# A nanobody on a charged helical surface

The surface covered by our nanobody was a mostly helical patch on a Tox-REase-3 domain-containing protein from Actinomycetes. Arginines and lysines lay there alongside tyrosines and some acidic side chains.

The target sequence: MKFGNDPSGREFDVVSDEFIGQVKPGGQQLGSAFRNQGKESFEAARATGRKVYYHFDGEPGPGVIDKLYEYSARYGVDVVIDTTPF

The starting nanobody: QVQLVESGGGLVQAGGSLRLSCTASGRTSSIETMAWFRQAPGKERDRVSAIALPNGNTWYHDSVKGRFTISRDNAKNTVYLQMNSLKPEDTAVYYCAAEGIDDDSEGDDYDYWGQGTQVTVSS

Every structure and outcome here was computed, so each verdict came from a model of the interface and none from an experiment. Residues are numbered sequentially along each chain, without an antibody numbering scheme. Mutations were always in the binder, and each candidate was compared with the parent, meaning the best design up to that point.

## 1. Position 55

We began in CDR2, with N to D at position 55. The asparagine had hydrogen-bonded to the backbone of target R74.

The candidate ranked worse. D55 held no lasting contact, and binder T33 also lost its hydrogen bond to R74. An amide can donate a hydrogen bond to a backbone carbonyl and a carboxylate cannot, which probably explains the result.

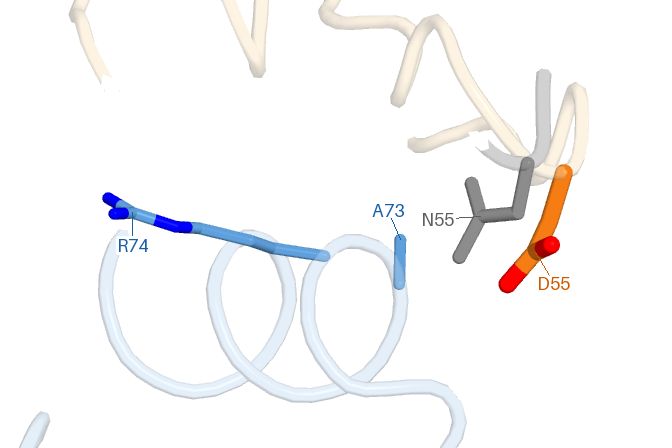
N to D at position 55 near target A73 and R74, with the old side chain gray, the new one orange and target residues blue. In every panel, a dashed line is a polar contact in that particular model; some don't hold up in repeat predictions, and the text doesn't count them.

## 2. Positions 33, 101 and 104

Next came T to D at position 33, I to K at 101 and D to Y at 104. In CDR1, T33 had leaned on target R74 and hydrogen-bonded to it. In CDR3, I101 had no regular partner and D104 only grazed target N36 and K39.

Together they were predicted to weaken binding. D33 formed a salt bridge with R74 but sat close to target E70. K101 bonded to K39 through its backbone, while Y104 found no partner. Repulsion from E70 may have offset the new bridge, though any of the mutations could have been responsible.

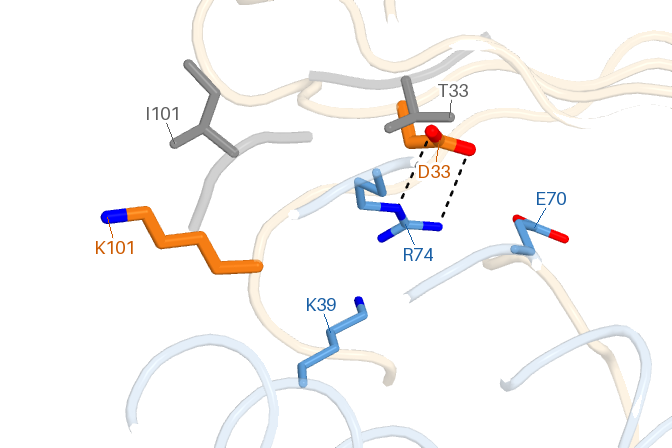
T to D at position 33 and I to K at 101, with target K39, E70 and R74.

## 3. Positions 105, 106 and 109

This CDR3 candidate combined S to R at position 105, E to R at 106 and D to G at 109. S105 had hydrogen-bonded to target N36 and K39, E106 had brushed target S32, and D109 had formed salt bridges with target R35 and K67.

It was a poorer predicted binder. R105 lost touch, G109 kept only faint contact, and R106 bonded to R35 through its backbone. Trading acids for bases probably suited this positive stretch of the target badly.

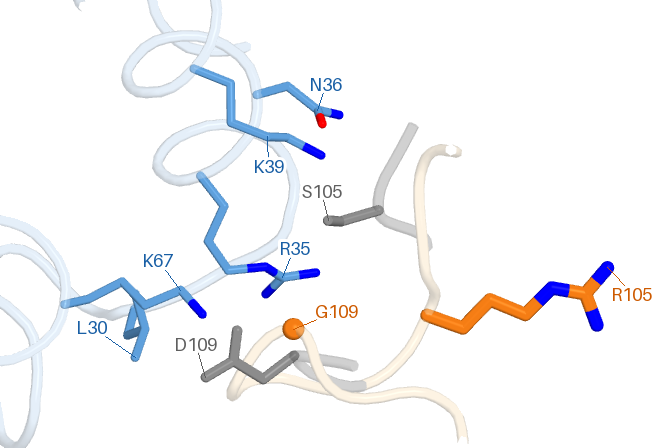
D to G at position 109 and S to R at 105, with target L30, R35, N36, K39 and K67.

## 4. Positions 52 and 57

Back in CDR2, we had A to Y at position 52 and N to L at 57. A52 had rested against target R74, and N57 against target A73, hydrogen-bonding to its backbone.

The pair was expected to reduce affinity sharply. Y52 still met R74, but leucine could not replace the amide's bond, and binder T33 and N55 lost their bonds to R74. The larger ring may also have crowded its neighbours.

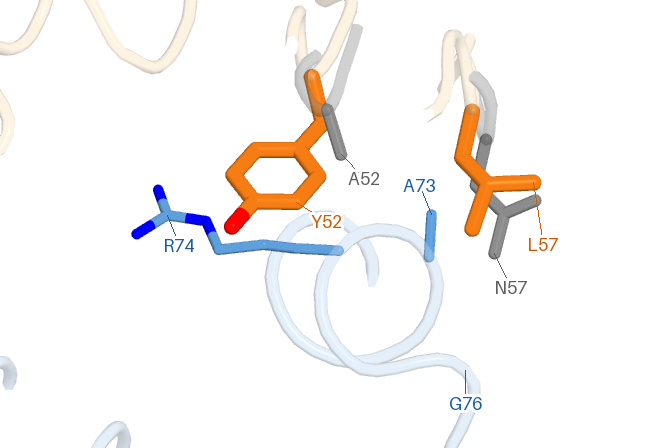
N to L at position 57 and A to Y at 52, with target A73, R74 and G76.

## 5. Positions 50, 106 and 109

Here the mutations were A to K at position 50, E to R at 106 and D to N at 109. A50, in CDR2, had sat against target E70. E106 had skimmed target S32, and D109 had paired with target R35 and K67.

This one ranked far worse. The nanobody docked differently, with N109 bonding to target R74 and Y75 and neither K50 nor R106 engaged. The added positive charge, or a long lysine in an alanine's space, may have disfavored the original arrangement.

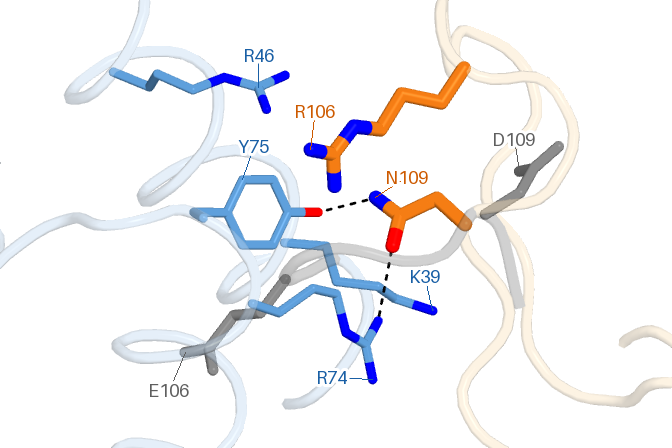
D to N at position 109 and E to R at 106, with the old binder laid onto the new pose and target K39, R46, R74 and Y75 drawn.

## 6. Position 110

Y to F at position 110 removed a single hydroxyl from CDR3. The tyrosine had lain against target E70 and hydrogen-bonded to it.

Predicted binding was essentially unchanged, and the parent stayed. F110 only brushed target K67 and E70, and the salt bridge from binder framework residue R47 to E70 disappeared. Apparently those contacts contributed little overall.

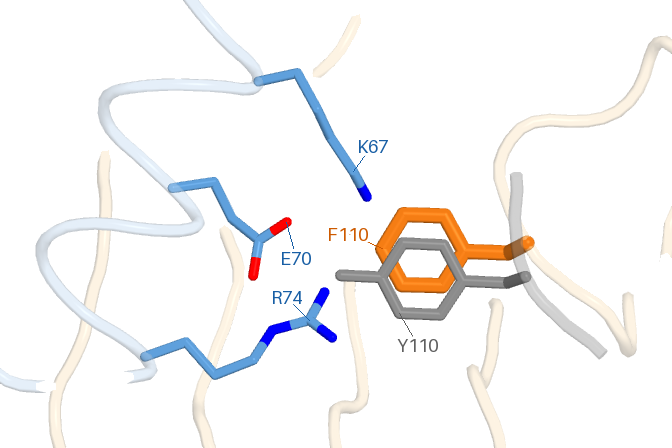
Y to F at position 110, with target K67, E70 and R74.

## 7. Position 33

Then came T to A at position 33, replacing the threonine that had touched and hydrogen-bonded to target R74.

The mutation was predicted to strengthen binding, and this candidate became the parent. A33 hardly reached R74, but neighbouring binder E32 gained a salt bridge with target K39. The smaller side chain may have let CDR1 settle where that acid was more useful.

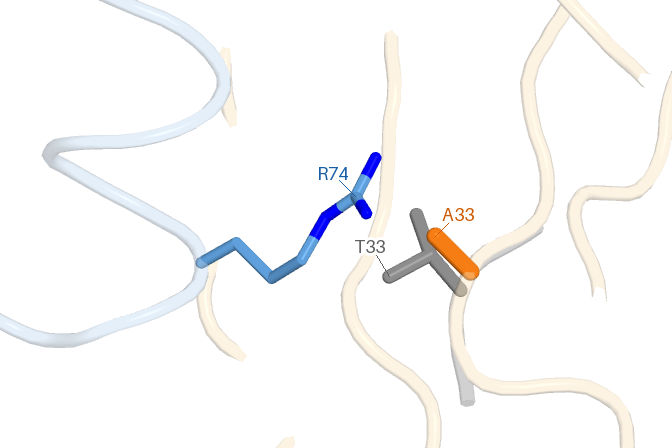
T to A at position 33, with target R74.

## 8. Positions 100, 103 and 106

This candidate carried G to L at position 100, D to P at 103 and E to P at 106, all in CDR3. G100 and D103 had grazed target K39, and E106 had grazed target S32 and R35.

It was a better predicted binder, so all three were carried forward. The backbone of L100 bonded to K39, while the prolines made only light contact. Binder E99 gained a salt bridge with R35 and a hydrogen bond to target Y71. Adding prolines and removing a glycine may have stiffened the loop in a useful shape, although no single mutation could take the credit.

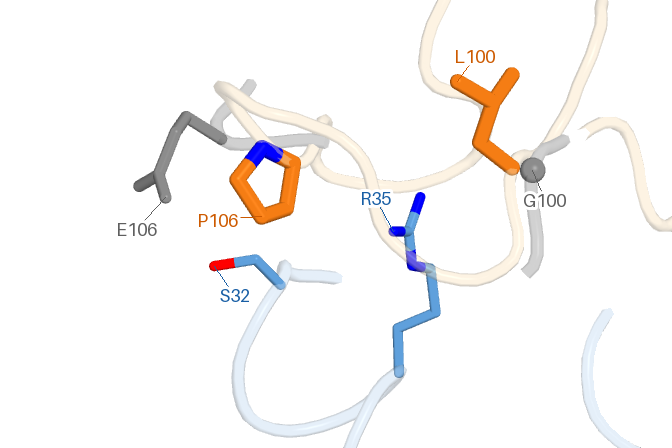
E to P at position 106 and G to L at 100, with target S32 and R35.

## 9. Positions 57 and 108

Next were N to D at position 57 and D to Y at 108. N57 had bonded to the backbone of target A73, and D108 had rested on target G31.

The combination was predicted to diminish binding greatly. Y108 stayed against G31 and added a bond between their backbones, but D57 lost its hold on A73. Losing the amide donor, the acid at 108, or both could have been the cause.

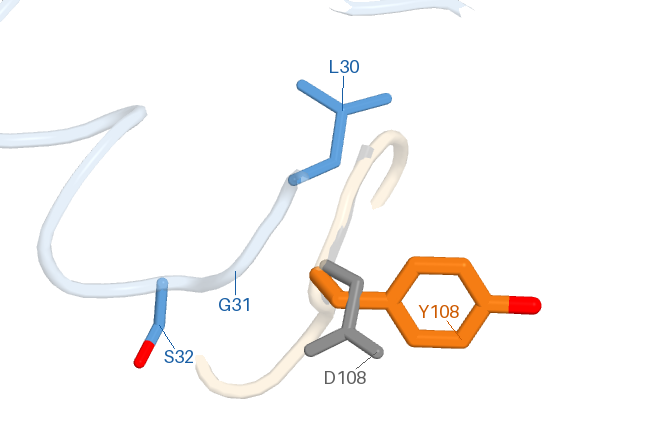
D to Y at position 108, with target L30, G31 and S32.

## 10. Positions 58, 107 and 109

We then had T to I at position 58, G to K at 107 and D to N at 109. T58, in CDR2, had skimmed target A73. The backbones of G107 and D109 had bonded to target R35, and D109 also touched target L30 and formed a salt bridge with K67.

The result ranked far worse. I58 remained peripheral, the backbone of K107 bonded to target N36 instead, and N109 came away from the surface. Making CDR3 more positive beside the target's basic residues was a plausible cause.

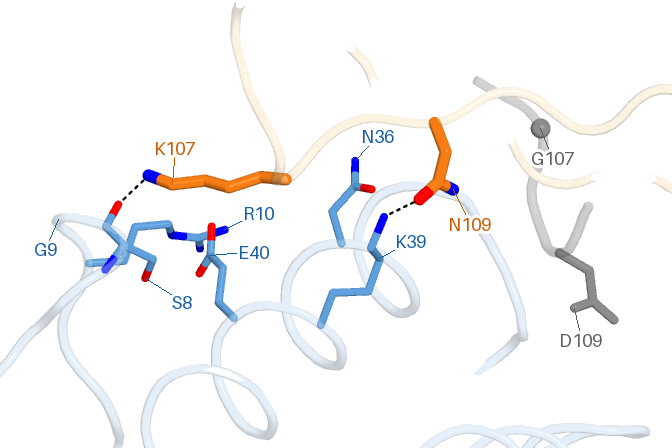
D to N at position 109 and G to K at 107, with the old binder laid onto the new pose and target S8, G9, R10, N36, K39 and E40 drawn.

## 11. Positions 57, 99 and 107

This time the mutations were N to Y at position 57, E to D at 99 and G to A at 107. N57 had bonded to target A73 and G107 to target R35. E99, in CDR3, had bridged target R35, K39, K67 and R74 and hydrogen-bonded to Y71.

The candidate was a much poorer predicted binder. The model could not place it reliably, so there were no contacts to interpret. Aspartate may have been too short to span the basic cluster, but the other mutations clouded that reading.

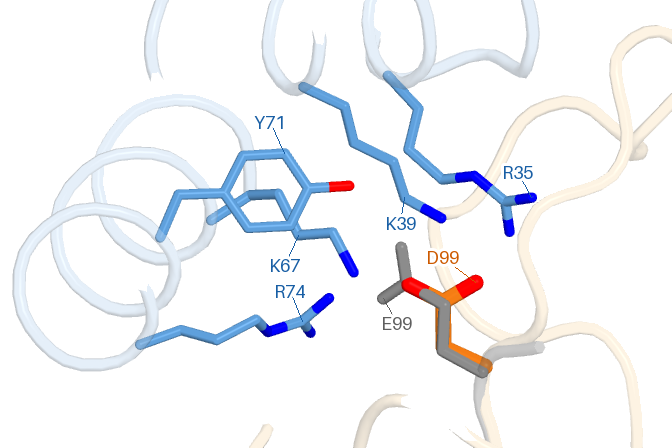
E to D at position 99, laid onto the earlier design's pose, with target R35, K39, K67, Y71 and R74.

## 12. Position 111

D to S at position 111 replaced a CDR3 acid that had formed a salt bridge with target R35.

Affinity was expected to fall. S111 made no sustained contact, and the salt bridges from binder E99 to R35 and binder E32 to target K39 went too. New backbone bonds from CDR3 to K39 did not compensate, suggesting that the acid helped position the loop.

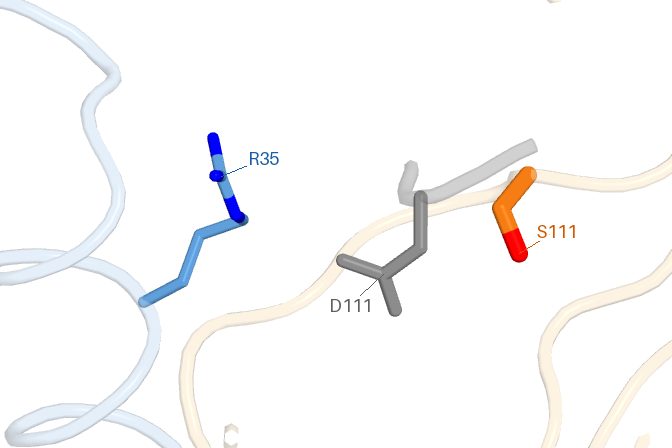
D to S at position 111, with target R35.

## 13. Positions 32 and 107

Now came E to D at position 32 and G to N at 107. E32 had formed salt bridges with target K39 and R74 and a hydrogen bond to Y75. The backbone of G107 had bonded to target R35.

The pair was predicted to boost binding and gave us a new parent. D32 kept the salt bridges but not the Y75 bond, and N107 only brushed target L30 and G31. Binder A33 and N57 settled against R74, although N57 gave up its bond to target A73. The shorter acid may have allowed a closer fit, but the mutations were not tested separately.

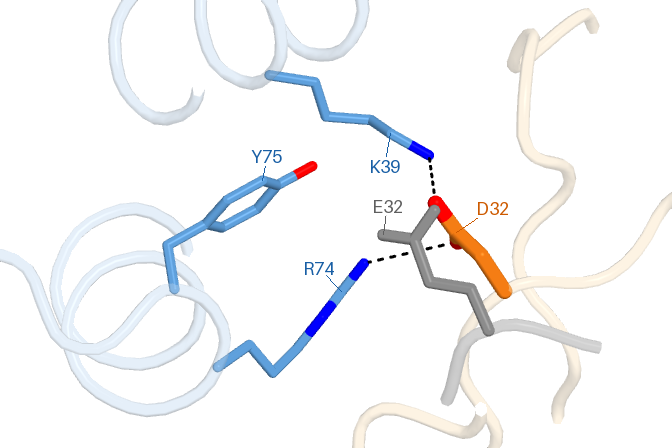
E to D at position 32, with target K39, R74 and Y75.

## 14. Positions 104 and 109

The next candidate had D to S at position 104 and D to Q at 109. D104 had lightly touched target S32 and R35. D109 had lain against target L30, with backbone bonds to R35 and K67 and a salt bridge to K67.

It ranked far worse. S104 stayed marginal, and Q109 kept the L30 contact and the backbone bond to K67 but could form no salt bridge. Binder E99 also lost its bridge to target K39. The loop probably missed the negative charge.

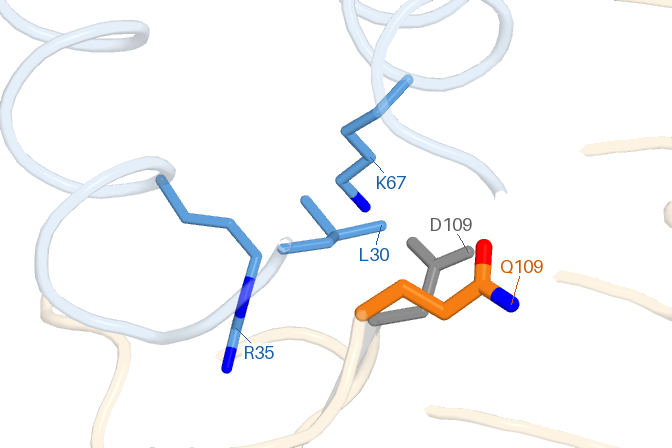
D to Q at position 109, with target L30, R35 and K67.

## 15. Position 111

D to N at position 111 put a neutral amide of similar size in place of the acid paired with target R35.

This was predicted to weaken binding severely. N111 found no stable partner, the nanobody shifted, and binder D32 lost its bridge to target K39. Taken with the serine result, this pointed to charge as the useful property at 111.

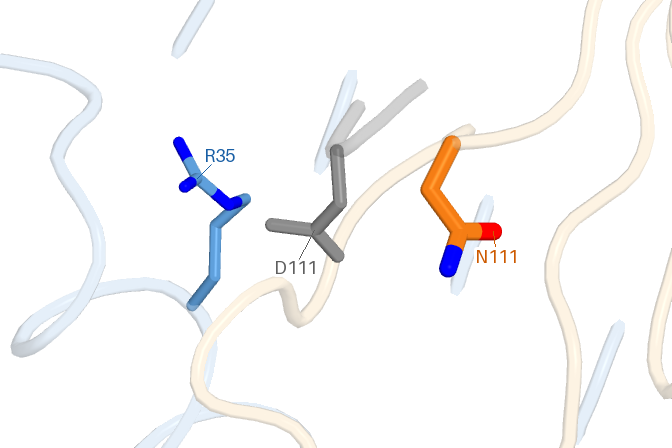
D to N at position 111, with target R35.

## 16. Position 32

In CDR1 we had D to S at position 32, where the aspartate had bridged target K39 and R74.

The mutation was expected to reduce affinity substantially. S32 of the binder scarcely reached either residue, and binder A33 slipped off R74. Since both glutamate and aspartate had made those bridges, the position appeared to need a carboxylate.

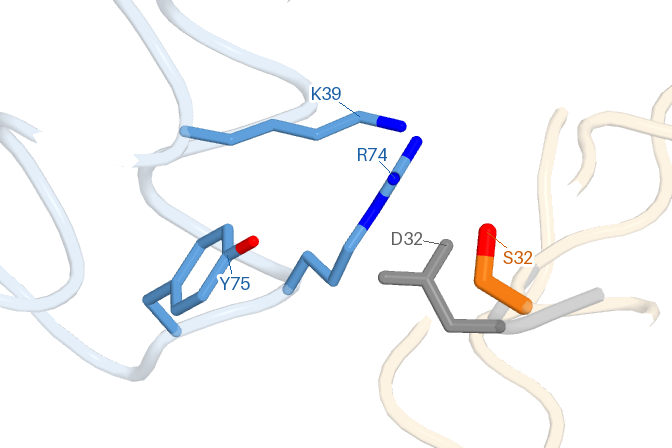
D to S at position 32, with target K39, R74 and Y75.

## 17. Positions 104, 106 and 109

Here we had D to A at position 104, P to A at 106 and D to N at 109. D104 and P106 had both skimmed the target around S32, while D109 had held the salt bridge to target K67.

They made a far poorer predicted binder. The alanines remained peripheral, and N109 kept the backbone bonds and hydrogen-bonded to K67. Binder E99 again lost its bridge to target K39. A neutral bond seemed a poor substitute for the charge pair, though the alanines may have contributed.

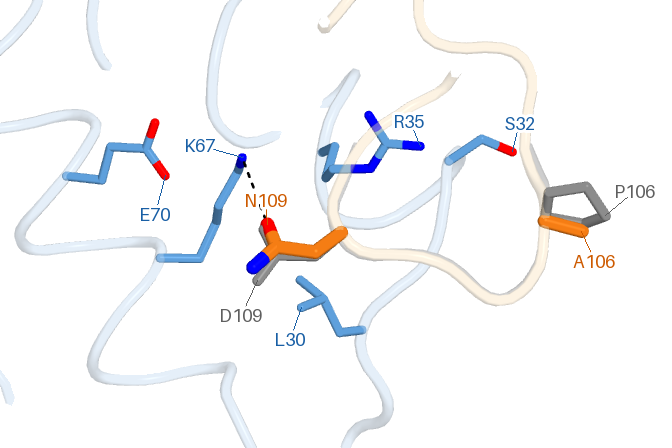
D to N at position 109 and P to A at 106, with target L30, S32, R35, K67 and E70.

## 18. Positions 100 and 106

L to G at position 100 and P to E at 106 restored the starting residues. The backbone of L100 had bonded to target K39, and P106 had brushed target L30, G31 and S32.

The candidate ranked worse. G100 kept the bond and E106 had no regular partner. The contacts explained little, but the result fitted the idea that leucine, proline or both steadied the loop.

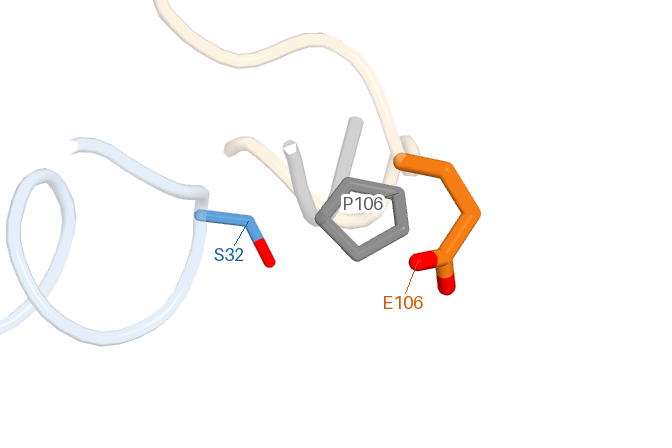
P to E at position 106, with target S32.

## 19. Positions 99 and 104

This candidate paired E to K at position 99 with D to L at 104. E99 had sat against target Y71 amid R35, K39, K67 and R74, while D104 had only grazed target S32 and R35.

Binding was predicted to diminish drastically. No trustworthy complex emerged. A lysine among those positive charges would probably be repelled, although the leucine's effect could not be separated out.

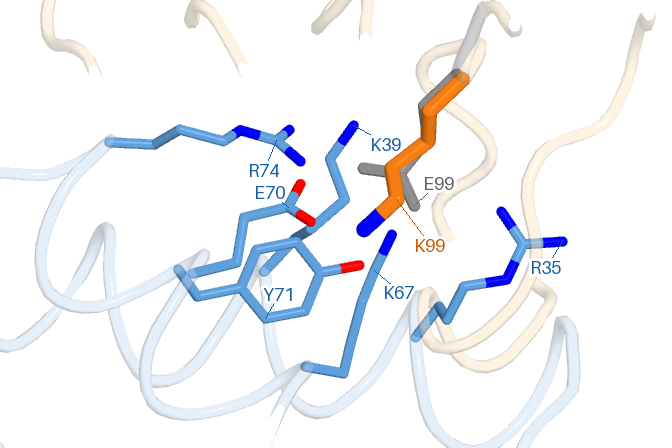
E to K at position 99 and D to L at 104, with the variant laid onto the earlier design's pose and target R35, K39, K67, E70, Y71 and R74 drawn.

## What the target asked of a binder

The best design was candidate 13, which ranked far better than the start and had a confidently predicted interface. It carried D32, A33, L100, P103, P106 and N107.

Its sequence: QVQLVESGGGLVQAGGSLRLSCTASGRTSSIDAMAWFRQAPGKERDRVSAIALPNGNTWYHDSVKGRFTISRDNAKNTVYLQMNSLKPEDTAVYYCAAELIDPDSPNDDYDYWGQGTQVTVSS

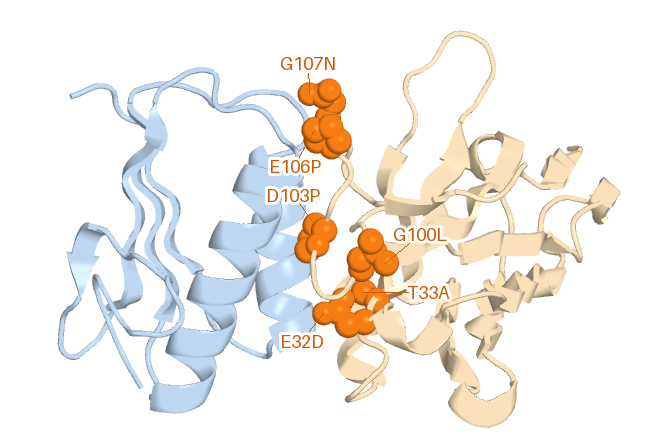
The whole final complex, with the target pale blue, the binder pale orange and the side chains that differ from the start as orange spheres.

Above all, the predictions favored acids facing the target's R35, K39, K67 and R74. Binder E99 sat at the centre of that cluster, with D32 bridging K39 and R74, D109 pairing with K67, and D111 with R35. Single mutations supported the need for charge at 32 and 111. Every replacement at 99 or 109 also ranked worse, but always alongside other mutations.

Around target R74, the predictions favored a small alanine at binder position 33 and asparagines at 55 and 57 that could bond to the target backbone, with the clearer evidence at 55. Binder R47, A50, W59 and Y110 covered target E70, where the tyrosine's hydroxyl proved dispensable in the model. In CDR3, the favored combination was leucine at 100 with prolines at 103 and 106, and P103 ended up nestled against target S32, R35, N36 and K39.

The changes to avoid, by these predictions, were neutralizing the bridging acids, adding lysine or arginine to CDR3, and putting bulky residues or acids in place of the small and amide side chains of CDR2.